The target is a YgjP-like metallopeptidase domain-containing protein from Eubacteriales.

Target sequence: MEGVHITRSRRKSIELSIDDNLQIAVKAPLWVTDRAIDHFIAQKADWISRQKAAKAAYLQAHPPLTEAEVEALRRRAKAELPPRVAYYSQILGVTPTGIKITSAKKRFGSCNGKNSICFSLYLMQYPQAAIDYVVVHELCHIRHHDHSPAFYRLVESVLPDYKERERLLRR

Starting nanobody, numbered sequentially along the chain: QVQLVESGGGLVQAEGSLRLSCLVSGDIFSALIMGWYRQAPGKQREFVARILGDDVPRYADSVRGRFTISKDNSKKTLYLQMGSLQPEDTAVYYCRLDWGRSYWGQGTQVTVSS

Predicted starting complex, target first:
Amino acid sequence: MEGVHITRSRRKSIELSIDDNLQIAVKAPLWVTDRAIDHFIAQKADWISRQKAAKAAYLQAHPPLTEAEVEALRRRAKAELPPRVAYYSQILGVTPTGIKITSAKKRFGSCNGKNSICFSLYLMQYPQAAIDYVVVHELCHIRHHDHSPAFYRLVESVLPDYKERERLLRR
Amino acid sequence: QVQLVESGGGLVQAEGSLRLSCLVSGDIFSALIMGWYRQAPGKQREFVARILGDDVPRYADSVRGRFTISKDNSKKTLYLQMGSLQPEDTAVYYCRLDWGRSYWGQGTQVTVSS
């Protein structure tokens, strides 16, 4: 089955998608046979063709970062984020247990229960105002482990314009 | 306020050269990713080149080896040096910056005659 990647799990239905390599990704129930998956793919041939064409066009217009570009972002993150963390840590009176740079694409920052803070290297694509908001946001999690009004009052006490800064991240 | 102003377009014969400039006003020249896109008549806008920071360029396959992207931080200007131009390079060329959101210039016409 060329160009098809099958993952079986506890689910009720077959899911098709097209990945960034233009291959078919199938998520299927544990009981579904390869023959049934082949039949399902054949039934969806027009949809698959349209999705591959749309994905290819999207990738042409929005080429993903190369390995060299990702490493440049990582170097910038490692150089620039620790000083910003130190600056805001002093203002907030907190001390993170560590700083890590990741390649996460689903979120720009996180703070775990041991107050170790992670930042995505992709954050470095944003203006300093947005970067500083993520830094402050994650540092505030050392004192508030939720997104309550008290958490945002703390963020606002350091960055009164935090809503405008957050808006920069949505693009 | 942010403005991107392209210049340097024009009419050139095949195999000729042009240098496009994009002057950036406002405080956004610190944007990490800057680049060029183009749109030929009846086609969708397509990626041409981008530069990450000062020294990590990337090019579309169709222009690799012929075009060079660069910038001058002191002049707040992004450049595209276009060599070995072909008629299929005819398009409106747009400067783009990504800085939280995308900022676009108004474009400059490049026409390559055969």
């Amino acid at each position: 089955m060329e160009g098809v990647h099958i993952t079986r799990s506890r689910r009720k239905s077959i899911e098709l998608s097209i990945d960034d390599n233009l291959q078919i990704a199938v998520k299927a129930p544990l009981w579904v046979t390869d023959r049934a998956i082949d039949h399902f793919i054949a039934q969806k041939a027009d949809w698959i063709s349209r999705q591959k064409a749309a994905k290819a066009a999207y990738l042409q217009a929005h080429p993903p970062l190369t390995e060299a570009e990702v490493e440049a972002l990582r170097r910038r993150a490692k150089a620039e984020l620790p000083p910003r963390v130190a600056y805001y840590s002093q203002i907030l009176g907190v001390t993170p247990t560590g700083i890590k740079i990741t390649s996460a694409k689903k979120r720009f920052g996180s703070c775990n229960g041991k107050n170790s803070i992670c930042f995505s290297l992709y954050l470095m694509q944003y203006p300093q105002a947005a970067i500083d908001y993520v830094v402050v946001h994650e540092l505030c999690h050392i004192r508030h482990h939720d997104h309550s009004p008290a958490f945002y009052r703390l963020v606002e006490s350091v960055l009164p314009d935090y809503k405008e800064r957050e808006r920069l991240l949505r693009r | 306020q942010v403005q991107l102003v392209e210049s340097g377009g024009g009419l050139v014969q095949a195999e000729g050269s042009l240098r496009l400039s994009c002057l950036v006003s406002g405080d956004i020249f610190s944007a990490l990713i800057m680049g060029w896109y183009r749109q030929a008549p009846g086609k969708q806008r397509e990626f041409v080149a981008r530069i990450l920071g000062d020294d990590v360029p990337r090019y579309a396959d169709s222009v690799r080896g012929r075009f060079t992207i660069s910038k001058d931080n002191s002049k707040k200007t992004l450049y595209l040096q276009m060599g070995s131009l072909q008629p299929e390079d005819t398009a409106v060329y747009y400067c783009r910056l990504d800085w939280g959101r995308s900022y676009w210039g108004q474009g400059t016409q490049v026409t390559v005659s055969s």

All structures and binding outcomes here are computational predictions, and none has been measured.

What happens with L32->V in the binder's CDR1? The mutant is expected to be a weaker binder than the starting design. L32 rests against the target's helical residues L73, R76 and M124, whereas the valine mutant cannot be placed reliably on the target. The shorter side chain may fail to reach across this largely nonpolar patch. The starting design remains the incumbent, meaning the best design so far.

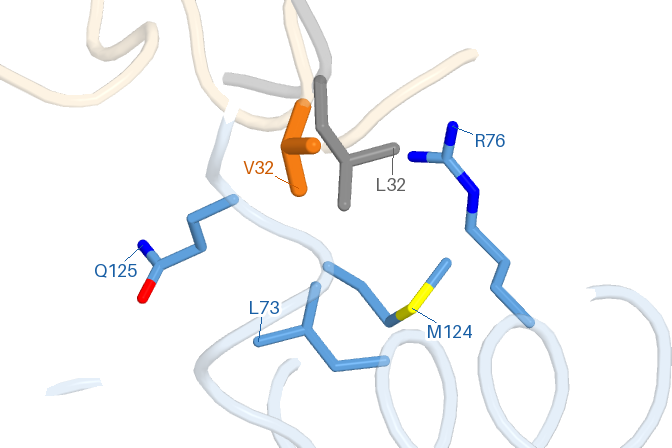
L32->V beside target L73, R76, M124 and Q125, with the old side chain in gray, the new one in orange and the target's residues in blue. The close-ups each come from a single predicted structure, whose polar contacts are dashed; the description keeps to bonds found in a majority of the models.

How does R58->H in CDR2 fare? Predicted binding is much stronger. R58 lies against P63 and T66 in a target loop and hydrogen-bonds to the backbone of P64, while histidine keeps only the contact with T66. Losing contacts does not explain a gain, though a compact, mostly neutral ring may sit more easily than a long cation near the binder's own R50. This mutant becomes the incumbent.

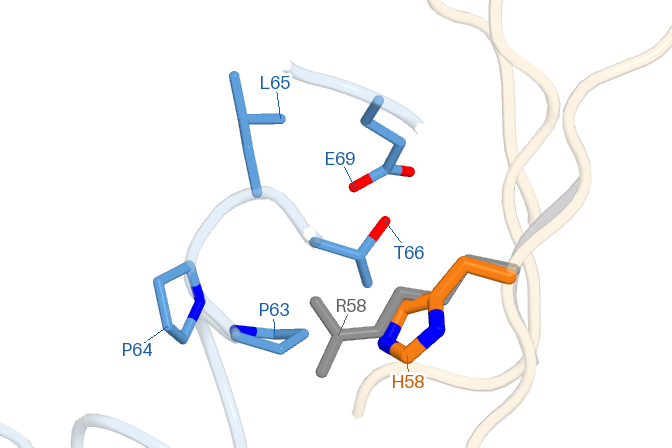
R58->H with target P63, P64, L65, T66 and E69.

What does G100->F do in CDR3? It is predicted to be harmful. The glycine only grazes target P127, L168 and R170. Phenylalanine makes contact with L168, but elsewhere the binder's L32 loses touch with target L73. A bulky ring here may nudge the binder enough to loosen an existing hydrophobic contact. The incumbent keeps G100.

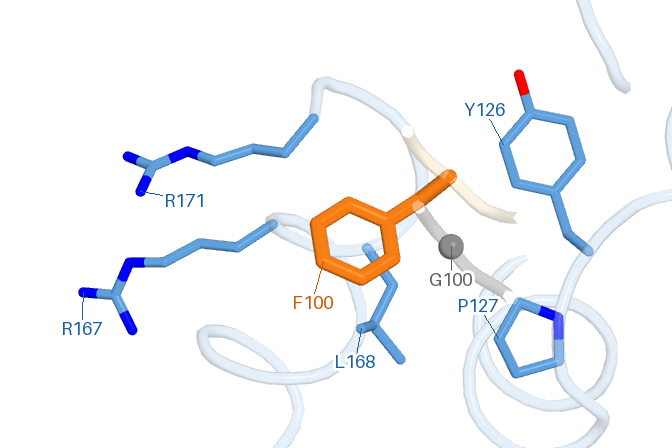
G100->F with target Y126, P127, R167, L168 and R171.

What follows from V56->R in CDR2? The modelled interface deteriorates sharply. V56 sits against A68 and E69 on a target helix, and although arginine might seem a natural partner for that glutamate, it finds no lasting contact. The binder shifts: its R50 gains a close contact with E69, but its L32 leaves L73 and R76, and its L52 leaves E69. The site appears to suit a compact nonpolar group better than a long, charged one. V56 stays.

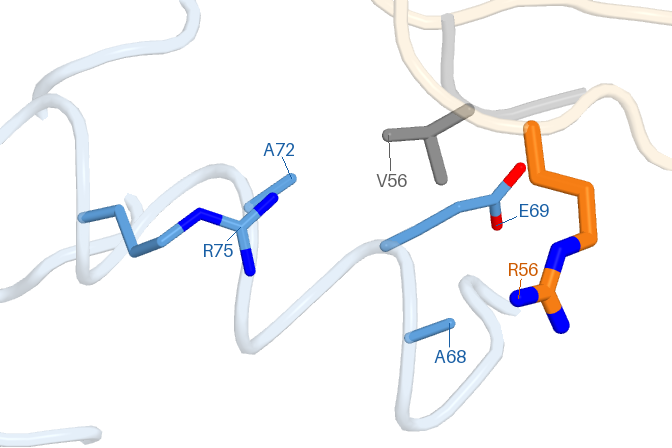
V56->R with target A68, E69, A72 and R75.

How does the design respond to R50->I in CDR2? The substitution is computed to be highly unfavorable. R50 hydrogen-bonds to the backbone of target P63 and P64, leans on L65 and forms a salt bridge with E69. Isoleucine can supply neither the hydrogen bonds nor the charge, which probably explains why the mutant has no dependable placement. The incumbent is unchanged.

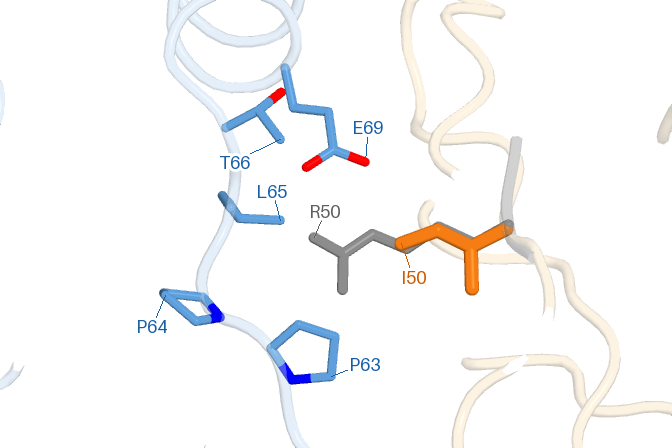
R50->I, laid onto the incumbent's pose, with target P63, P64, L65, T66 and E69.

What comes of L32->Q/L52->F, in CDR1 and CDR2? Predicted binding is weaker. Glutamine holds none of the contacts that L32 makes with target L73, R76 and M124. At position 52, leucine touches E69 and L73, while phenylalanine lies farther along the helix, against A72, L73 and R76. The binder's R50 also gains a close contact with target P63. The ring may not make up for the lost leucine contacts, but neither substitution is tested alone, so the cost cannot be assigned. Neither is kept.

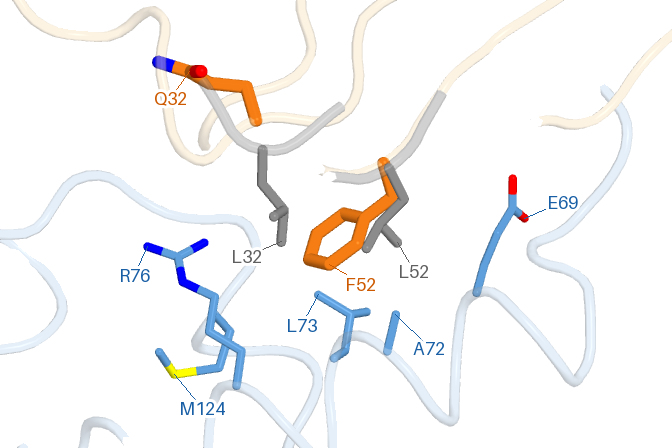
L32->Q/L52->F with target E69, A72, L73, R76 and M124.

What is the effect of I33->S in CDR1? The mutant is expected to be a far weaker binder. I33 merely brushes target L65 and Q125, and serine makes no persistent contact. The neighboring L32 loses target L73 and R76, while the binder's framework Y37 gains a contact with target A61 and a hydrogen bond to its backbone. The hydrophobic bulk of I33 may therefore help hold CDR1 in position, a role that its own light contacts would understate. I33 is retained.

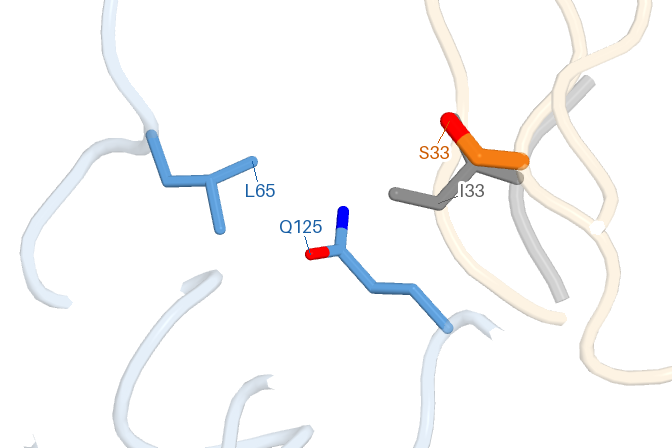
I33->S with target L65 and Q125.

What about R50->K? It is predicted to be very harmful, and no trustworthy bound arrangement emerges. Lysine preserves the positive charge, but it is shorter and ends in a single amino group. Arginine's broad, flat guanidinium can donate hydrogen bonds in several directions, which probably lets it engage the backbone of target P63 and P64 together with E69. Charge alone seems insufficient, and the incumbent keeps R50.

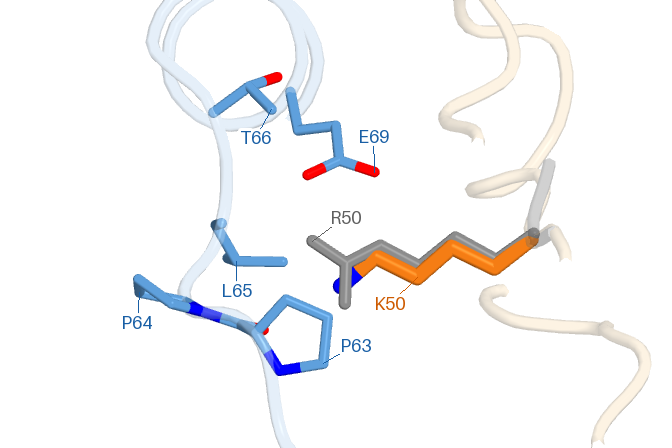
R50->K, laid onto the incumbent's pose, with target P63, P64, L65, T66 and E69.

How does L32->W/G100->R, in CDR1 and CDR3, turn out? The pair is computed to be strongly unfavorable. The mutant has no credible docked position, so nothing can be seen to replace the contacts of L32 with target L73, R76 and M124, or the glancing approach of G100 to P127, L168 and R170. Both new side chains are much larger and could crowd the interface, but either or both may be responsible. Both are dropped.

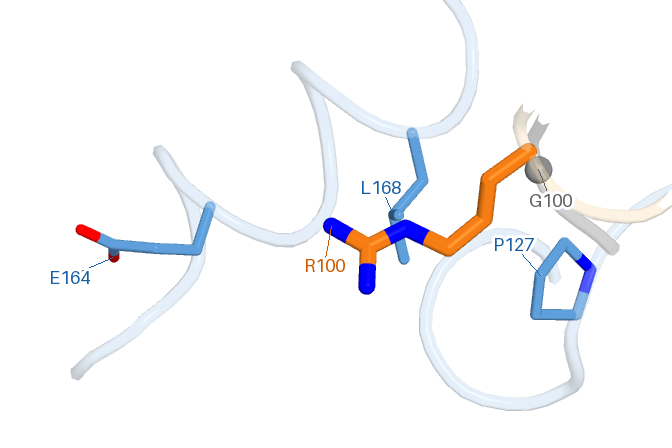
G100->R from the double mutant, laid onto the incumbent's pose, with target P127, E164 and L168.

What does R50->Y bring? Predicted binding is far weaker, again without a reliable placement. Tyrosine is large and can hydrogen-bond, but its rigid, neutral ring cannot form the salt bridge to target E69, and its hydroxyl is unlikely to reproduce the bonds to P63 and P64. Taken with isoleucine and lysine, this suggests that the site needs arginine's combination of reach, charge and hydrogen-bond donors. The incumbent stands.

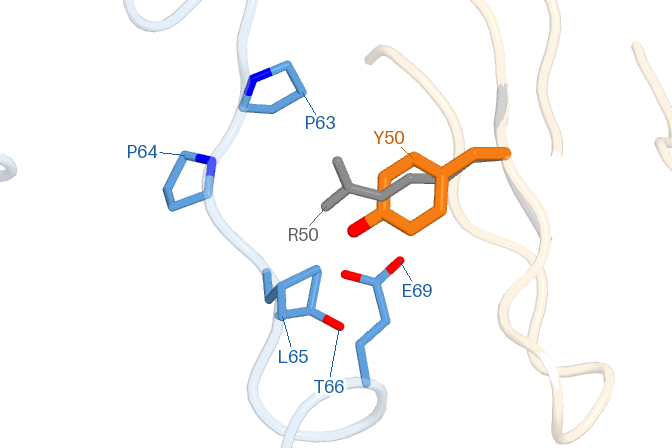
R50->Y, laid onto the incumbent's pose, with target P63, P64, L65, T66 and E69.

What happens with L32->V/P57->L, in CDR1 and CDR2? The modelled interface improves. Position 32 trades target L73, R76 and M124 for Q125, while neither proline nor leucine at 57 has a stable contact with the target. These contacts do not explain the gain, although removing proline could relax the backbone between the binder's V56 and H58. L32->V alone was predicted to be harmful, but that was before H58 was present, so neither substitution can take the credit. Both join H58 in the new incumbent.

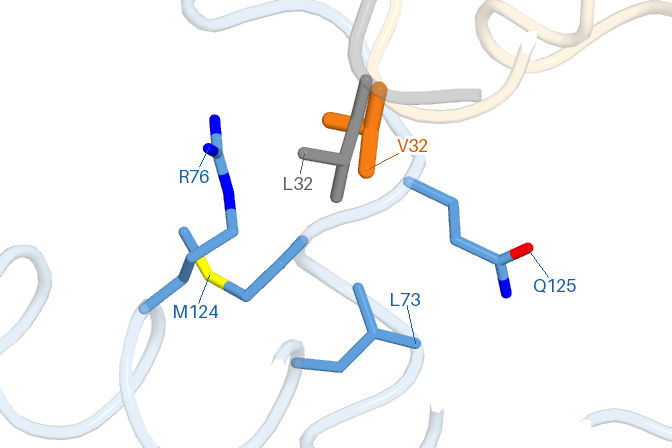
L32->V from the double mutant, with target L73, R76, M124 and Q125.

How does I33->L compare? It is predicted to be harmless, with no clear gain. Leucine skims target L65 and Q125 much as isoleucine does, and also lightly meets E69. Nearby, the backbone of the binder's A31 gains a hydrogen bond to target R76. Set beside the serine result, this suggests that nonpolar bulk matters more at 33 than the exact branching. The incumbent keeps I33.

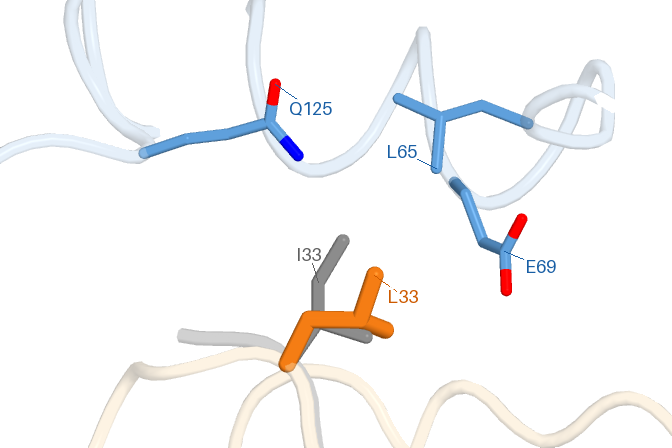
I33->L with target L65, E69 and Q125.

What does G100->F do in the present incumbent? This mutant is expected to be a weaker binder. Here the glycine's backbone hydrogen-bonds to the backbone of target Q125 and to R171. Phenylalanine gives up those bonds and instead lies against Y126, P127 and L168. In both backgrounds the ring gains nonpolar contact at the expense of something else, perhaps because only a very small residue lets CDR3 approach closely. G100 stays.

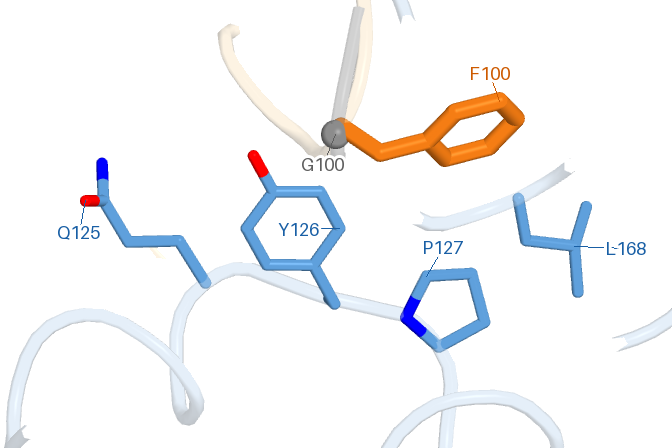
G100->F with target Q125, Y126, P127 and L168.

What is the result of I28->A in CDR1? The substitution is predicted to be helpful. Neither isoleucine nor alanine has a sustained contact with the target, so the contacts offer no explanation. An indirect effect on the shape of CDR1 is possible. A28 is carried forward in the new incumbent.

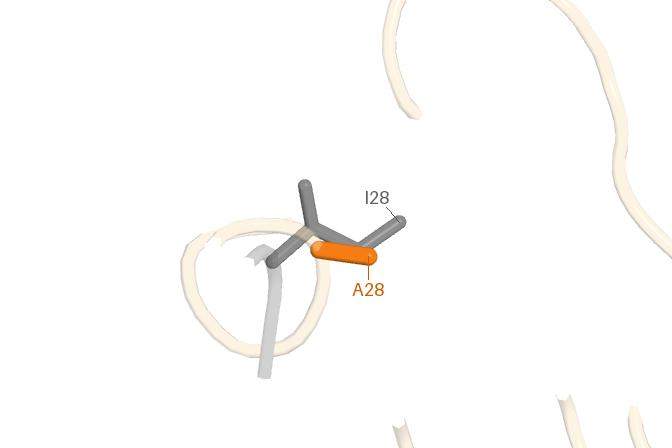
I28->A, with no target residue close enough to be drawn.

Where does V56->I in CDR2 lead? Predicted binding is about the same. Isoleucine rests on target A68 and E69 just as valine does, so there appears to be room for a slightly larger nonpolar group. In the binder's framework, Y37 gains a contact and a hydrogen bond with target A61, while E46 loses its contact and F47 its backbone hydrogen bond with that residue. The incumbent keeps V56.

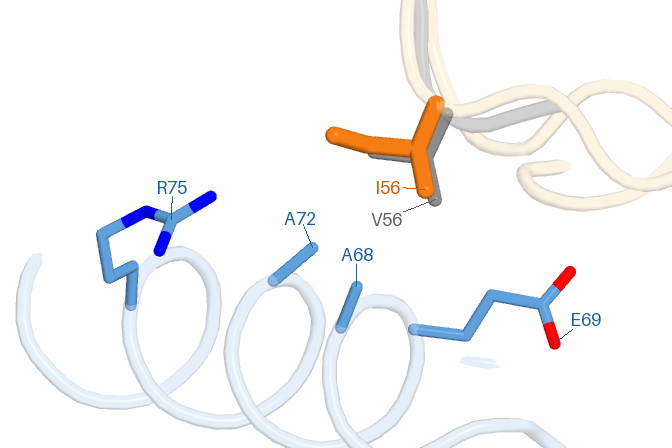
V56->I with target A68, E69, A72 and R75.

The best design overall carries I28->A/L32->V/P57->L/R58->H. It is expected to be a much stronger binder than the starting nanobody, and its interface is modelled with confidence.

Final sequence: QVQLVESGGGLVQAEGSLRLSCLVSGDAFSAVIMGWYRQAPGKQREFVARILGDDVLHYADSVRGRFTISKDNSKKTLYLQMGSLQPEDTAVYYCRLDWGRSYWGQGTQVTVSS

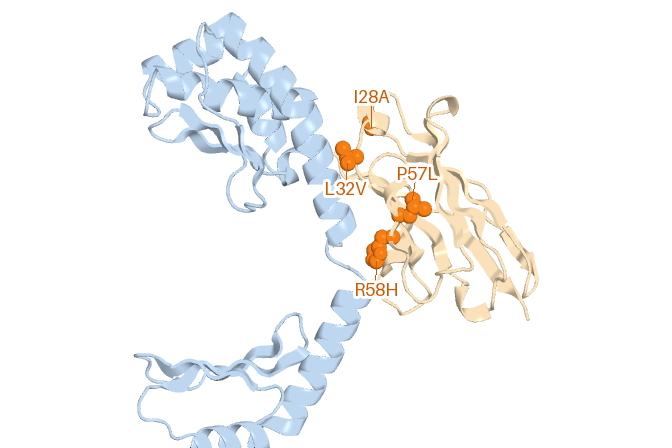
The whole final complex, with the target in pale blue, the binder in pale orange and the side chains that differ from the start as orange spheres.

For this target, the predictions favor an arginine at binder position 50, linking the backbone of target P63 and P64 to E69 while resting on L65. Around it they favor compact side chains: H58 against target T66, valine or isoleucine at 56 against A68 and E69, and L52 against E69 and L73. In CDR1, they favor isoleucine or leucine at 33, near target Q125, and an aliphatic residue at 32. V32 meets target R76 in the final design but is favored only in the company of L57 and H58. Alanine at 28 is preferred for reasons the contacts do not reveal.

In CDR3, the models favor glycine at 100, whose backbone bonds to target Q125 and R171, beside W99 on P127. The framework's E46 and F47 complete the interface at target A61 and P63, though like W99 they are never varied. The predictions argue against replacing R50, even with lysine, and against arginine at 56, serine at 33 or a bulky ring at 100.